Scientist: The target is a YgiT-type zinc finger protein from Caldicellulosiruptor, and the binder is a nanobody.
Target sequence: MDCVLCKSQLIHGEVNHIVDTESQIVIIKNVPAMICHQCGEYYLDNETAIKIEKLVDELLKNKTEITIANYTEIAA
Starting nanobody: QVQLQESGGGLVEAGGSLRLSCLGSGLSPLLQMLGWFRQAPGKEREFVASIRLYEGSTNYADSVKGRFTISRDNAKNTVYLQMSSLKPEDTAVYYCAGVEGMEWSVWGQGTQVTVSS

Colleague: Everything we say here about structure and binding comes from a prediction model; no assay has measured any of it.

Scientist: Numbering each chain straight through, round one makes three mutations in CDR2: Arg52 to Asp, Glu55 to Asp and Ser57 to Arg. Arg52 forms a salt bridge with target Glu41 and also contacts target Tyr42. Glu55 pairs backbone to backbone with target Ile18, and Ser57 sits loosely near Glu41. Could this set weaken the interaction?

Colleague: Yes, it is predicted to weaken it, so the parent stays. Asp52 now sits close to target Glu41, and two negative charges probably repel. Asp55 has no lasting contact. Arg57 does gain hydrogen bonds to the backbone of target Cys39 and Gly40, but they don't rescue the set.

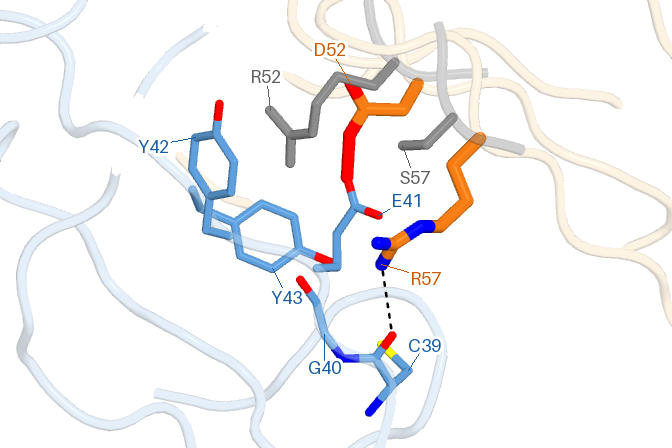
Close-up of Arg52 to Asp and Ser57 to Arg, with the old side chains gray, the new ones orange, and target Cys39, Gly40, Glu41, Tyr42 and Tyr43 blue. Throughout, dashed lines are the polar contacts of just the one model drawn; the text goes by what most predictions agree on, which may be fewer bonds.

Scientist: Round two mutates Pro29 to Val and Leu30 to Phe in CDR1, and Met102 to Lys in CDR3. Pro29 rests against target Ile50 and Glu53, Leu30 against target Asn46 and Ile50. Met102 reaches target Met1, Leu10, Met34, Tyr43 and Asp45. Is the variant expected to keep, gain or lose binding?

Colleague: To lose some, by prediction, and the parent is unchanged. Val29 and Phe30 keep their neighbors, and Lys102 gives up only Asp45. The contacts explain little, though a charged lysine may sit poorly among target Met1, Leu10 and Met34.

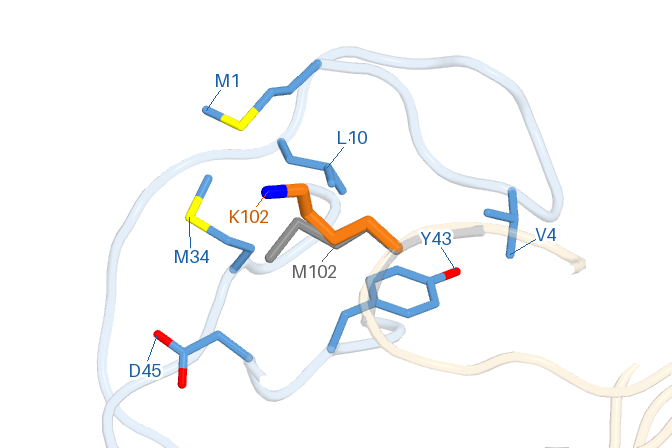
Close-up of Met102 to Lys, with target Met1, Val4, Leu10, Met34, Tyr43 and Asp45.

Scientist: Next, Pro29 to Ser, with Ser50 to Thr in CDR2. Pro29 still covers target Ile50 and Glu53, while Ser50 only grazes target Leu5. Does the pair leave binding intact?

Colleague: No, the model expects it to impair binding, and we keep the parent. Ser29 gains a hydrogen bond to target Glu53 but loses Ile50, perhaps because it is small and polar. Thr50 changes nothing visible. Nearby, Glu55 swaps its backbone pairing with target Ile18 for a hydrogen bond to target Tyr42.

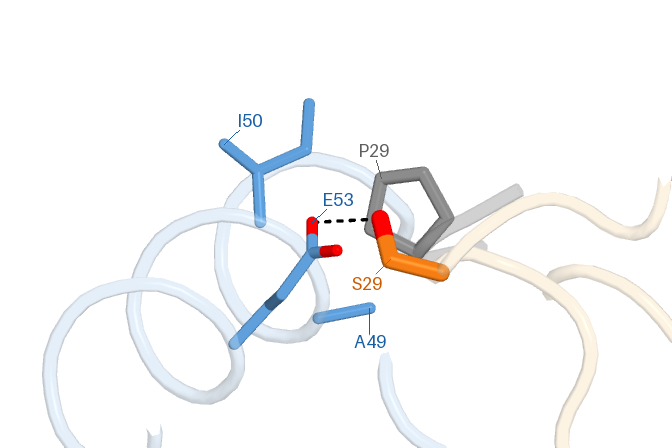
Close-up of Pro29 to Ser, with target Ala49, Ile50 and Glu53.

Scientist: Round four combines Pro29 to Ile, Leu30 to Ser and Tyr54 to Ile. The first two residues hold the target helix as before. Tyr54, in CDR2, lies against target His17 and Val19 and pairs through its backbone with target Asp20. Could this weaken the interaction?

Colleague: Yes, by a wide margin in the prediction, so the parent stands. Ile29 keeps its contacts, but Ser30 loses target Ile50, and Ile54 loses the backbone pairing with Asp20. Glu55's pairing with target Ile18 goes too. Less contact with the strand is a plausible cause, but the three mutations can't be separated.

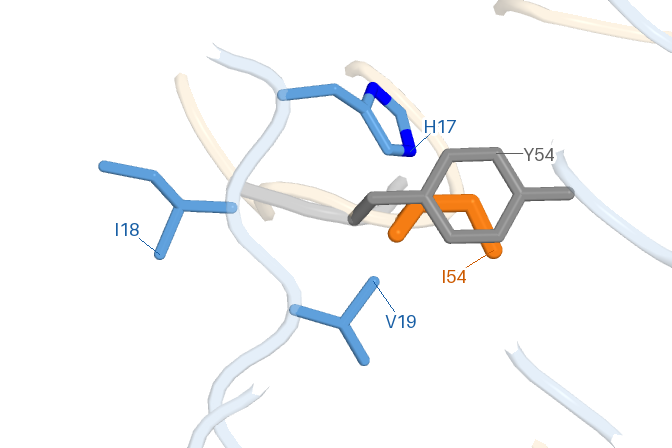
Close-up of Tyr54 to Ile, with target His17, Ile18 and Val19.

Scientist: Suppose Pro29 to Ile and Tyr54 to Ile stay together, now with Met102 to Gly. That removes the side chain that touches target Met1, Leu10, Met34, Tyr43 and Asp45. Would binding be kept, gained or lost?

Colleague: Lost, and heavily, according to the model; the parent remains. It finds no placement it trusts for this variant, so there are no new contacts to interpret. Losing the broad methionine contact may contribute.

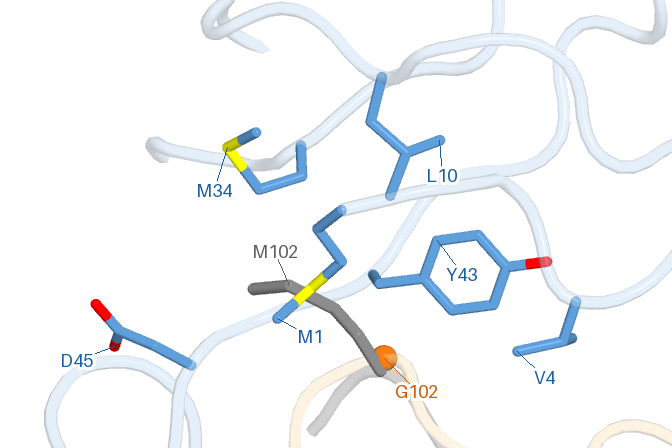
Close-up of Met102 to Gly, with target Met1, Val4, Leu10, Met34, Tyr43 and Asp45.

Scientist: Round six takes Leu30 to Val, Glu55 to Gln and Trp104 to Ile. Leu30 touches target Asn46 and Ile50, and Glu55 pairs with target Ile18. Trp104, in CDR3, covers target Val4 and Leu5 and hydrogen-bonds to Val4's backbone. Does binding survive intact?

Colleague: Yes, and it is predicted to improve. All three mutations carry forward into a new parent. Val30 adds target Ala49 to its contacts, and Gln55 hydrogen-bonds to target His17 and to Ile18's backbone. Ile104 keeps only Val4, and Tyr54 loses its pairing with Asp20. The gains at 30 and 55 may outweigh those losses, but nothing isolates them.

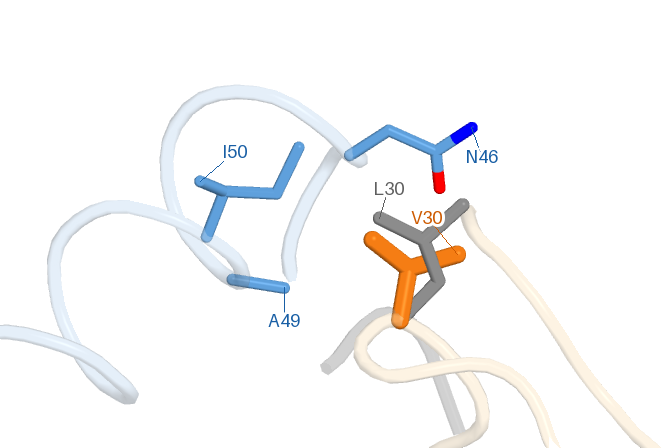
Close-up of Leu30 to Val, with target Asn46, Ala49 and Ile50.

Scientist: From that parent, CDR3 gets Val99 to Ala and Ile104 to Thr. Val99 lies on target Tyr43 and Ile104 on target Val4. Could these weaken the interaction?

Colleague: Yes, severely, in the model's view, and the parent holds. No trustworthy pose emerges. Both mutations cut back greasy surface, one by size and the other by polarity, which probably suits target Val4 and Tyr43 badly.

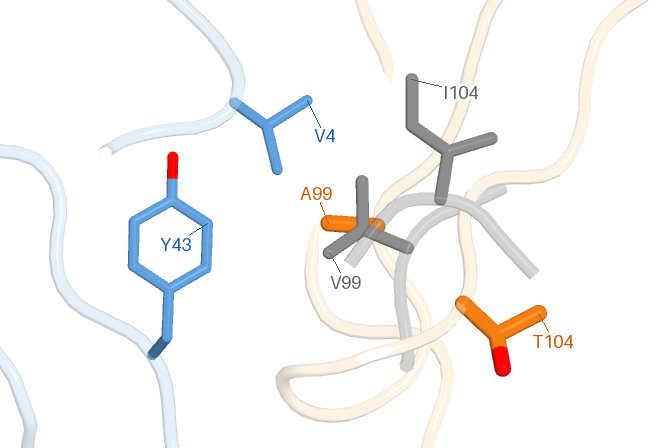
Close-up of Val99 to Ala and Ile104 to Thr, with target Val4 and Tyr43.

Scientist: Now Val30 to Ile, Tyr54 to Phe and Asn59 to Asp. Val30 covers target Asn46, Ala49 and Ile50, and Tyr54 now only brushes the strand at target residues 18 to 20. Asn59, in CDR2, touches target Leu5 and hydrogen-bonds to target Glu41. Is binding kept, gained or lost?

Colleague: A large loss is predicted, and the parent stays. Ile30 and Phe54 repeat the old contacts. Asp59 keeps Leu5 but loses the hydrogen bond to Glu41. A second acid there is probably unwelcome, though the other two mutations aren't cleared.

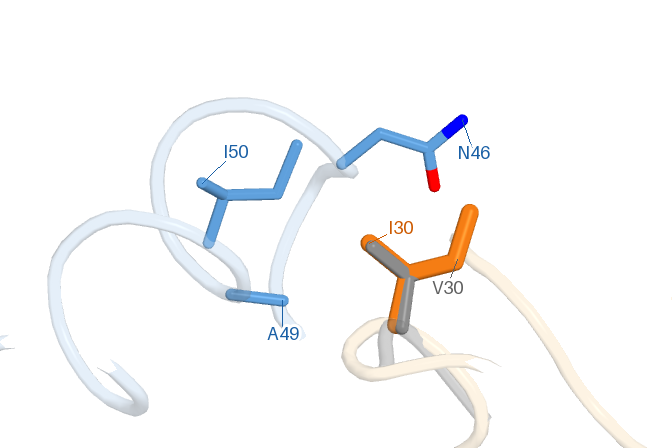
Close-up of Val30 to Ile, with target Asn46, Ala49 and Ile50.

Scientist: Round nine has Arg52 to Leu, Glu100 to Asp and Gly101 to Tyr. Arg52 holds target Glu41 and Tyr42, Glu100 is loosely near target Asn46, and Gly101's backbone hydrogen-bonds to Asn46. Does this leave binding intact?

Colleague: No, it is expected to impair binding badly, so the parent is kept. The model offers no reliable pose. Leucine has no charge to answer target Glu41, which likely matters, but the two CDR3 mutations could also contribute.

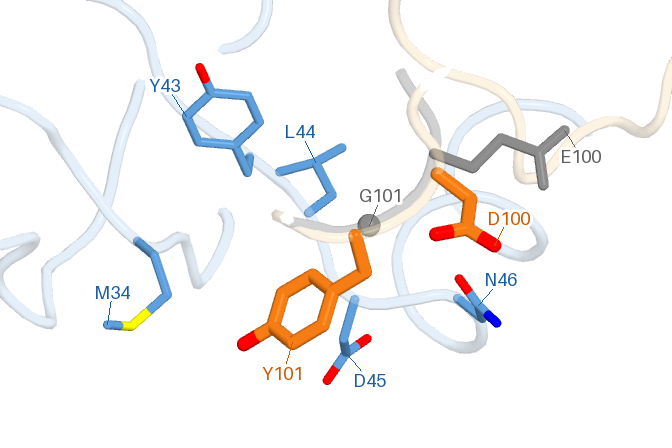
Close-up of Gly101 to Tyr and Glu100 to Asp, with target Met34, Tyr43, Leu44, Asp45 and Asn46.

Scientist: Then come Gln55 to Asp, Gly101 to Asn and Met102 to Gly. Gln55 hydrogen-bonds to target His17 and Ile18, Gly101 to target Asn46 through its backbone, and Met102 spans target Met1, Leu10, Met34, Tyr43 and Asp45. Could the set weaken the interaction?

Colleague: Unlikely; the model expects it to strengthen. All three mutations enter the new parent. Asn101 touches target Asp45 and Asn46 and hydrogen-bonds to Asn46's backbone. Asp55 keeps contact with Ile18 without the hydrogen bonds, and Gly102 makes only light contacts. Tyr54 again rests on target His17 and Val19. Asn101's polar contacts may help offset the lost methionine.

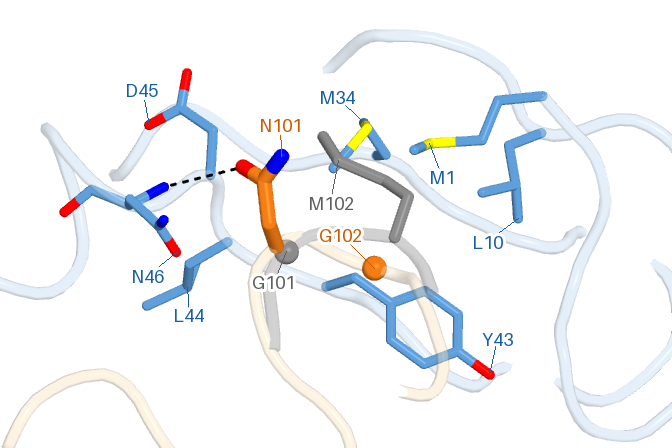
Close-up of Met102 to Gly and Gly101 to Asn, with target Met1, Leu10, Met34, Tyr43, Leu44, Asp45 and Asn46.

Scientist: On that parent, we look at Arg52 to Tyr, Asn101 to Tyr and Gly102 to Lys. Arg52 keeps its salt bridge with target Glu41, Asn101 its grip on target Asn46, and Gly102 its light touches. Keep, gain or lose?

Colleague: Lose, by a large predicted margin; the parent stands. Tyr101 reaches target Met34, Tyr43, Leu44 and Asp45 but leaves Asn46. Lys102 touches target Met1, Leu10 and Tyr43. Tyr52 still meets target Tyr42, yet can't replace the salt bridge. That loss may outweigh the added contact.

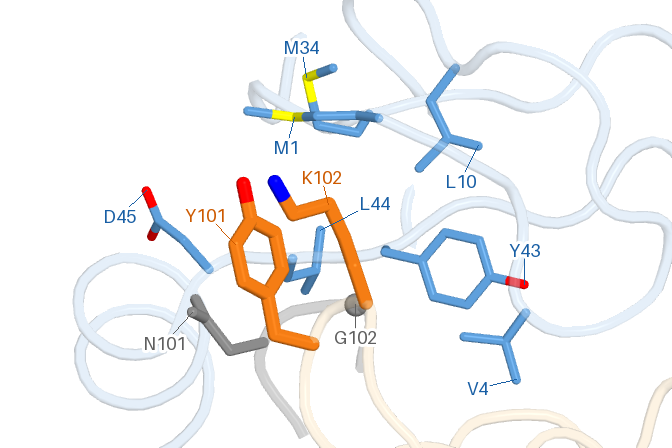
Close-up of Asn101 to Tyr and Gly102 to Lys, with target Met1, Val4, Leu10, Met34, Tyr43, Leu44 and Asp45.

Scientist: Round twelve tries Val30 to Leu, Val99 to Asn and Ile104 to Trp. Val30 sits on target Asn46, Ala49 and Ile50, Val99 on target Val4 and Tyr43, and Ile104 on Val4. Does binding stay intact?

Colleague: No, the prediction is strongly impaired binding, and the parent stays. There is no dependable pose. Leu30 and Trp104 are both starting residues, so polar Asn99 against target Val4 is a reasonable suspect, but not a proven one.

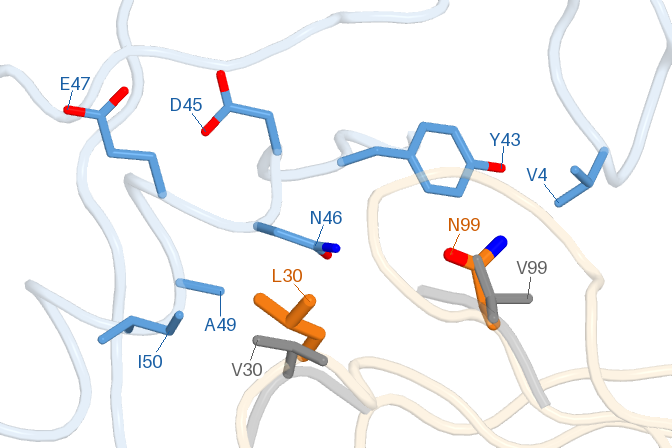
Close-up of Val30 to Leu and Val99 to Asn, laid onto the earlier design's pose, with target Val4, Tyr43, Asp45, Asn46, Glu47, Ala49 and Ile50.

Scientist: Next, Tyr54 to Ser and Val99 to Ile. Tyr54 leans on target His17, Val19 and Leu44 and pairs by backbone with target Asp20. Val99 covers target Val4 and Tyr43. Could this weaken the interaction?

Colleague: Unlikely; it is predicted to strengthen it, and both mutations join the new parent. Ser54 keeps the Asp20 pairing and contact with Val19, and adds a hydrogen bond to Ile18's backbone. Ile99 keeps both its contacts. A small polar residue seems to suit this strand edge, though the two effects aren't separated.

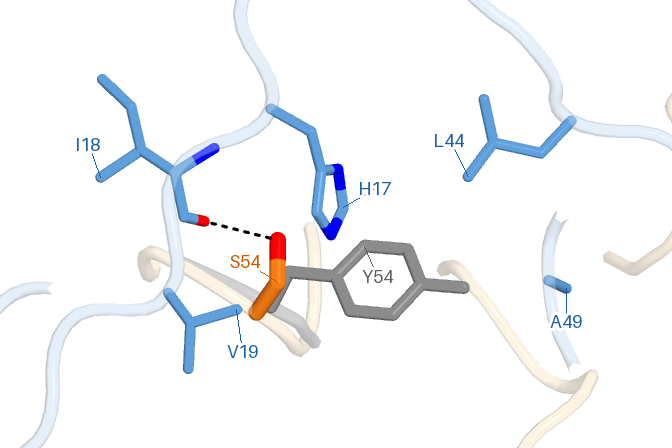
Close-up of Tyr54 to Ser, with target His17, Ile18, Val19, Leu44 and Ala49.

Scientist: What if Ser54 returns to Tyr while Asp55 becomes Arg? Ser54 bonds along the target strand from Ile18 to Asp20, and Asp55 touches Ile18. Is binding kept, gained or lost?

Colleague: Lost, and by a lot, the model suggests. The parent is retained. Tyr54 only skims the strand, without the backbone pairing, while Arg55 still touches Ile18. Losing those hydrogen bonds probably hurts; the effect of reversing the charge at 55 is unresolved.

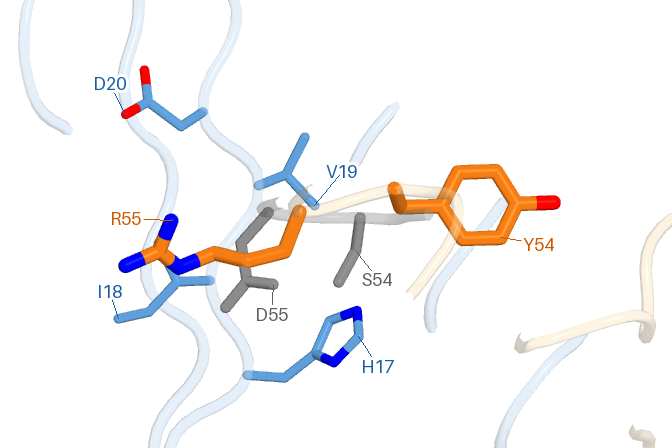
Close-up of Ser54 to Tyr and Asp55 to Arg, with target His17, Ile18, Val19 and Asp20.

Scientist: Round fifteen is Arg52 to Lys with Ile99 to Ala. Arg52 bridges to target Glu41 and holds Tyr42 by contact and a backbone hydrogen bond. Ile99 covers target Val4 and Tyr43. Does that leave binding intact?

Colleague: No, much weaker binding is predicted, so the parent remains. Lys52 keeps the salt bridge but loses Tyr42, and Ala99 has no lasting contact. Positive charge alone may not be enough at 52, and alanine is probably too small at 99.

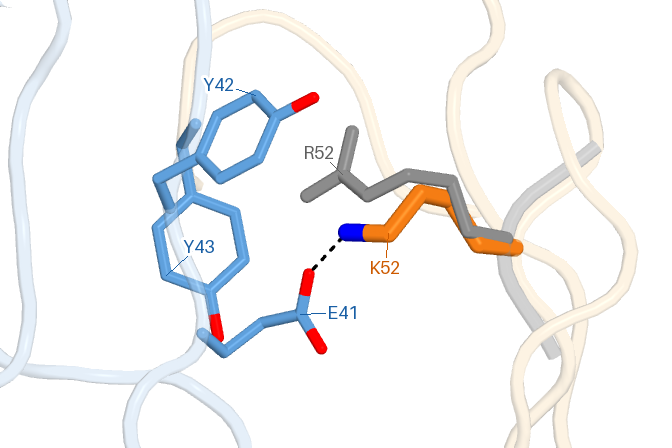
Close-up of Arg52 to Lys, with target Glu41, Tyr42 and Tyr43.

Scientist: Now Asp55 to Glu, Ile99 to Val and Ile104 to Arg. Asp55 touches target Ile18, Ile99 covers target Val4 and Tyr43, and Ile104 lies loosely by Val4. Could these weaken the interaction?

Colleague: Yes, greatly, by prediction; the parent stands. Val99 keeps both contacts and served in earlier parents, so it is a weaker suspect. Glu55 only skims target Ile18 and Asp20. Arg104 does touch Val4, but a charge beside that greasy residue may be costly.

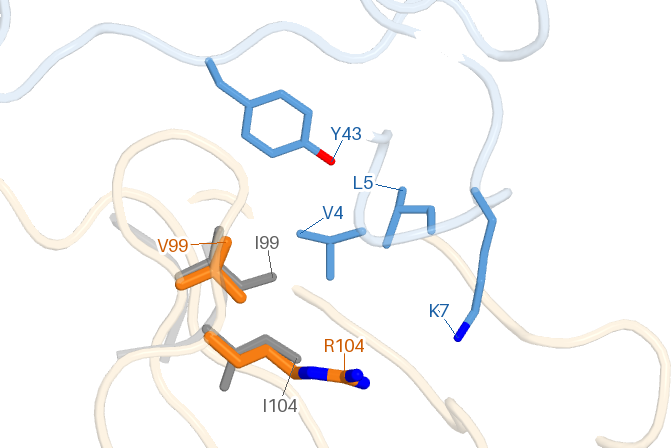
Close-up of Ile99 to Val and Ile104 to Arg, with target Val4, Leu5, Lys7 and Tyr43.

Scientist: Then three in CDR2: Arg52 to Glu, Asp55 to Asn and Asn59 to Gln. Arg52 bridges to target Glu41, Asp55 touches target Ile18, and Asn59 hydrogen-bonds to Glu41. Keep, gain or lose?

Colleague: A large loss is expected, and the parent stays. Gln59 keeps its bond to Glu41 and adds target Leu5 and Cys39's backbone, while Asn55 still touches Ile18. Glu52, though, faces target Glu41, and that repulsion is the likeliest cause.

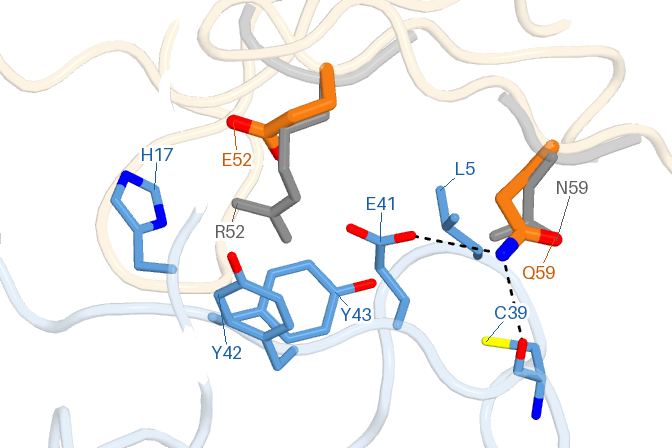
Close-up of Asn59 to Gln and Arg52 to Glu, with target Leu5, His17, Cys39, Glu41, Tyr42 and Tyr43.

Scientist: Round eighteen mutates Ser50 to Asn, Ser54 to Arg and Asn101 to Pro. Ser50 touches target Leu5, Ser54 hydrogen-bonds along the target strand, and Asn101 holds target Asn46. Is binding left intact?

Colleague: No, the model predicts a severe loss and gives no reliable pose. The parent is unchanged. Proline can't offer the side-chain hydrogen bond that Asn101 makes, and Arg54 is far bulkier than serine, but the blame can't be divided.

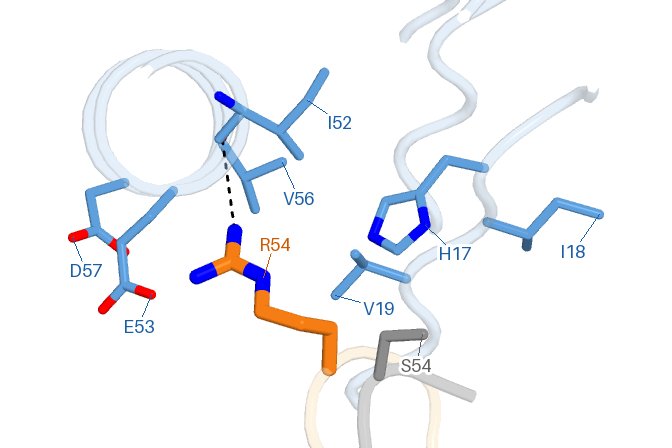
Close-up of Ser54 to Arg, with target His17, Ile18, Val19, Ile52, Glu53, Val56 and Asp57.

Scientist: And Val30 to Thr with Ile99 to Lys? Val30 covers target Asn46, Ala49 and Ile50, and Ile99 covers target Val4 and Tyr43. Could they weaken the interaction?

Colleague: Yes, by a large predicted margin, again without a pose to trust, so the parent holds. Both mutations put polar or charged groups where greasy ones sat, which probably suits neither patch.

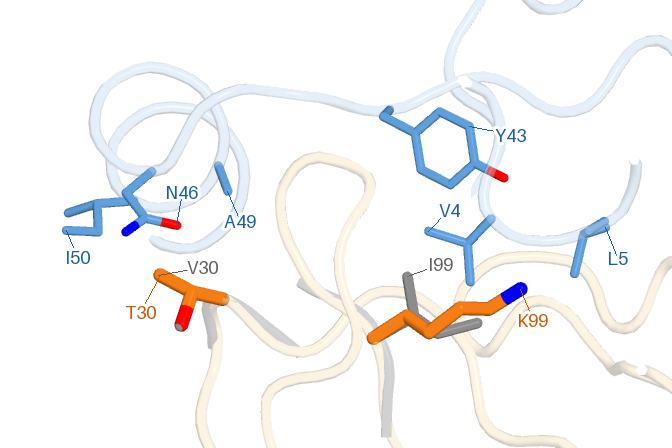
Close-up of Val30 to Thr and Ile99 to Lys, with target Val4, Leu5, Tyr43, Asn46, Ala49 and Ile50.

Scientist: Which design is best overall, then?

Colleague: The parent from the Tyr54 to Ser and Val99 to Ile round, predicted to bind far better than the start.
Best design: QVQLQESGGGLVEAGGSLRLSCLGSGLSPVLQMLGWFRQAPGKEREFVASIRLSDGSTNYADSVKGRFTISRDNAKNTVYLQMSSLKPEDTAVYYCAGIENGEISVWGQGTQVTVSS

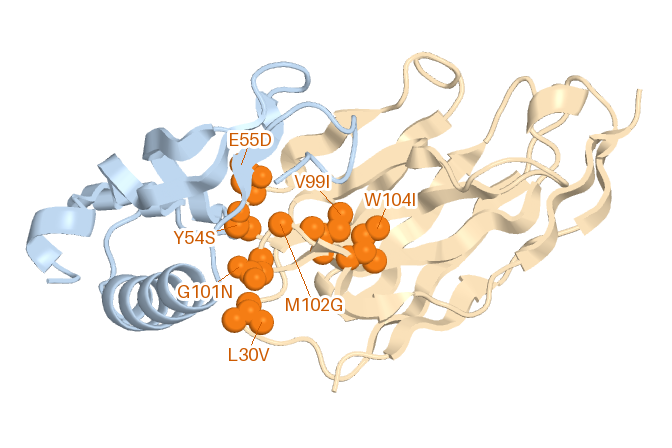
The whole complex, with the target pale blue, the binder pale orange, and side chains that differ from the start as orange spheres.

Scientist: So what does this target want from a binder?

Colleague: The predictions favor arginine at 52, facing target Glu41 and Tyr42. Asp, Leu, Tyr, Lys and Glu there all came in losing sets, though never alone. They favor Val or Ile at 99, against target Val4 and Tyr43; Ala, Asn and Lys fell in losing sets. At 30, valine suits the target helix at Asn46, Ala49 and Ile50, and no replacement for it helped.

Scientist: And the polar positions?

Colleague: Small Ser54 and Asn101 supply hydrogen bonds to the backbone of target Ile18 and Asn46. Asn59 bonds to Glu41, and an acid there looks risky. Asp55 sits in the best design, but its own share is unclear, as is that of Gly102 and Ile104. Above all, avoid negative charge facing Glu41, and polar or shrunken side chains against Val4 and Tyr43. Most mutations came in groups, so treat these as leanings, not rules.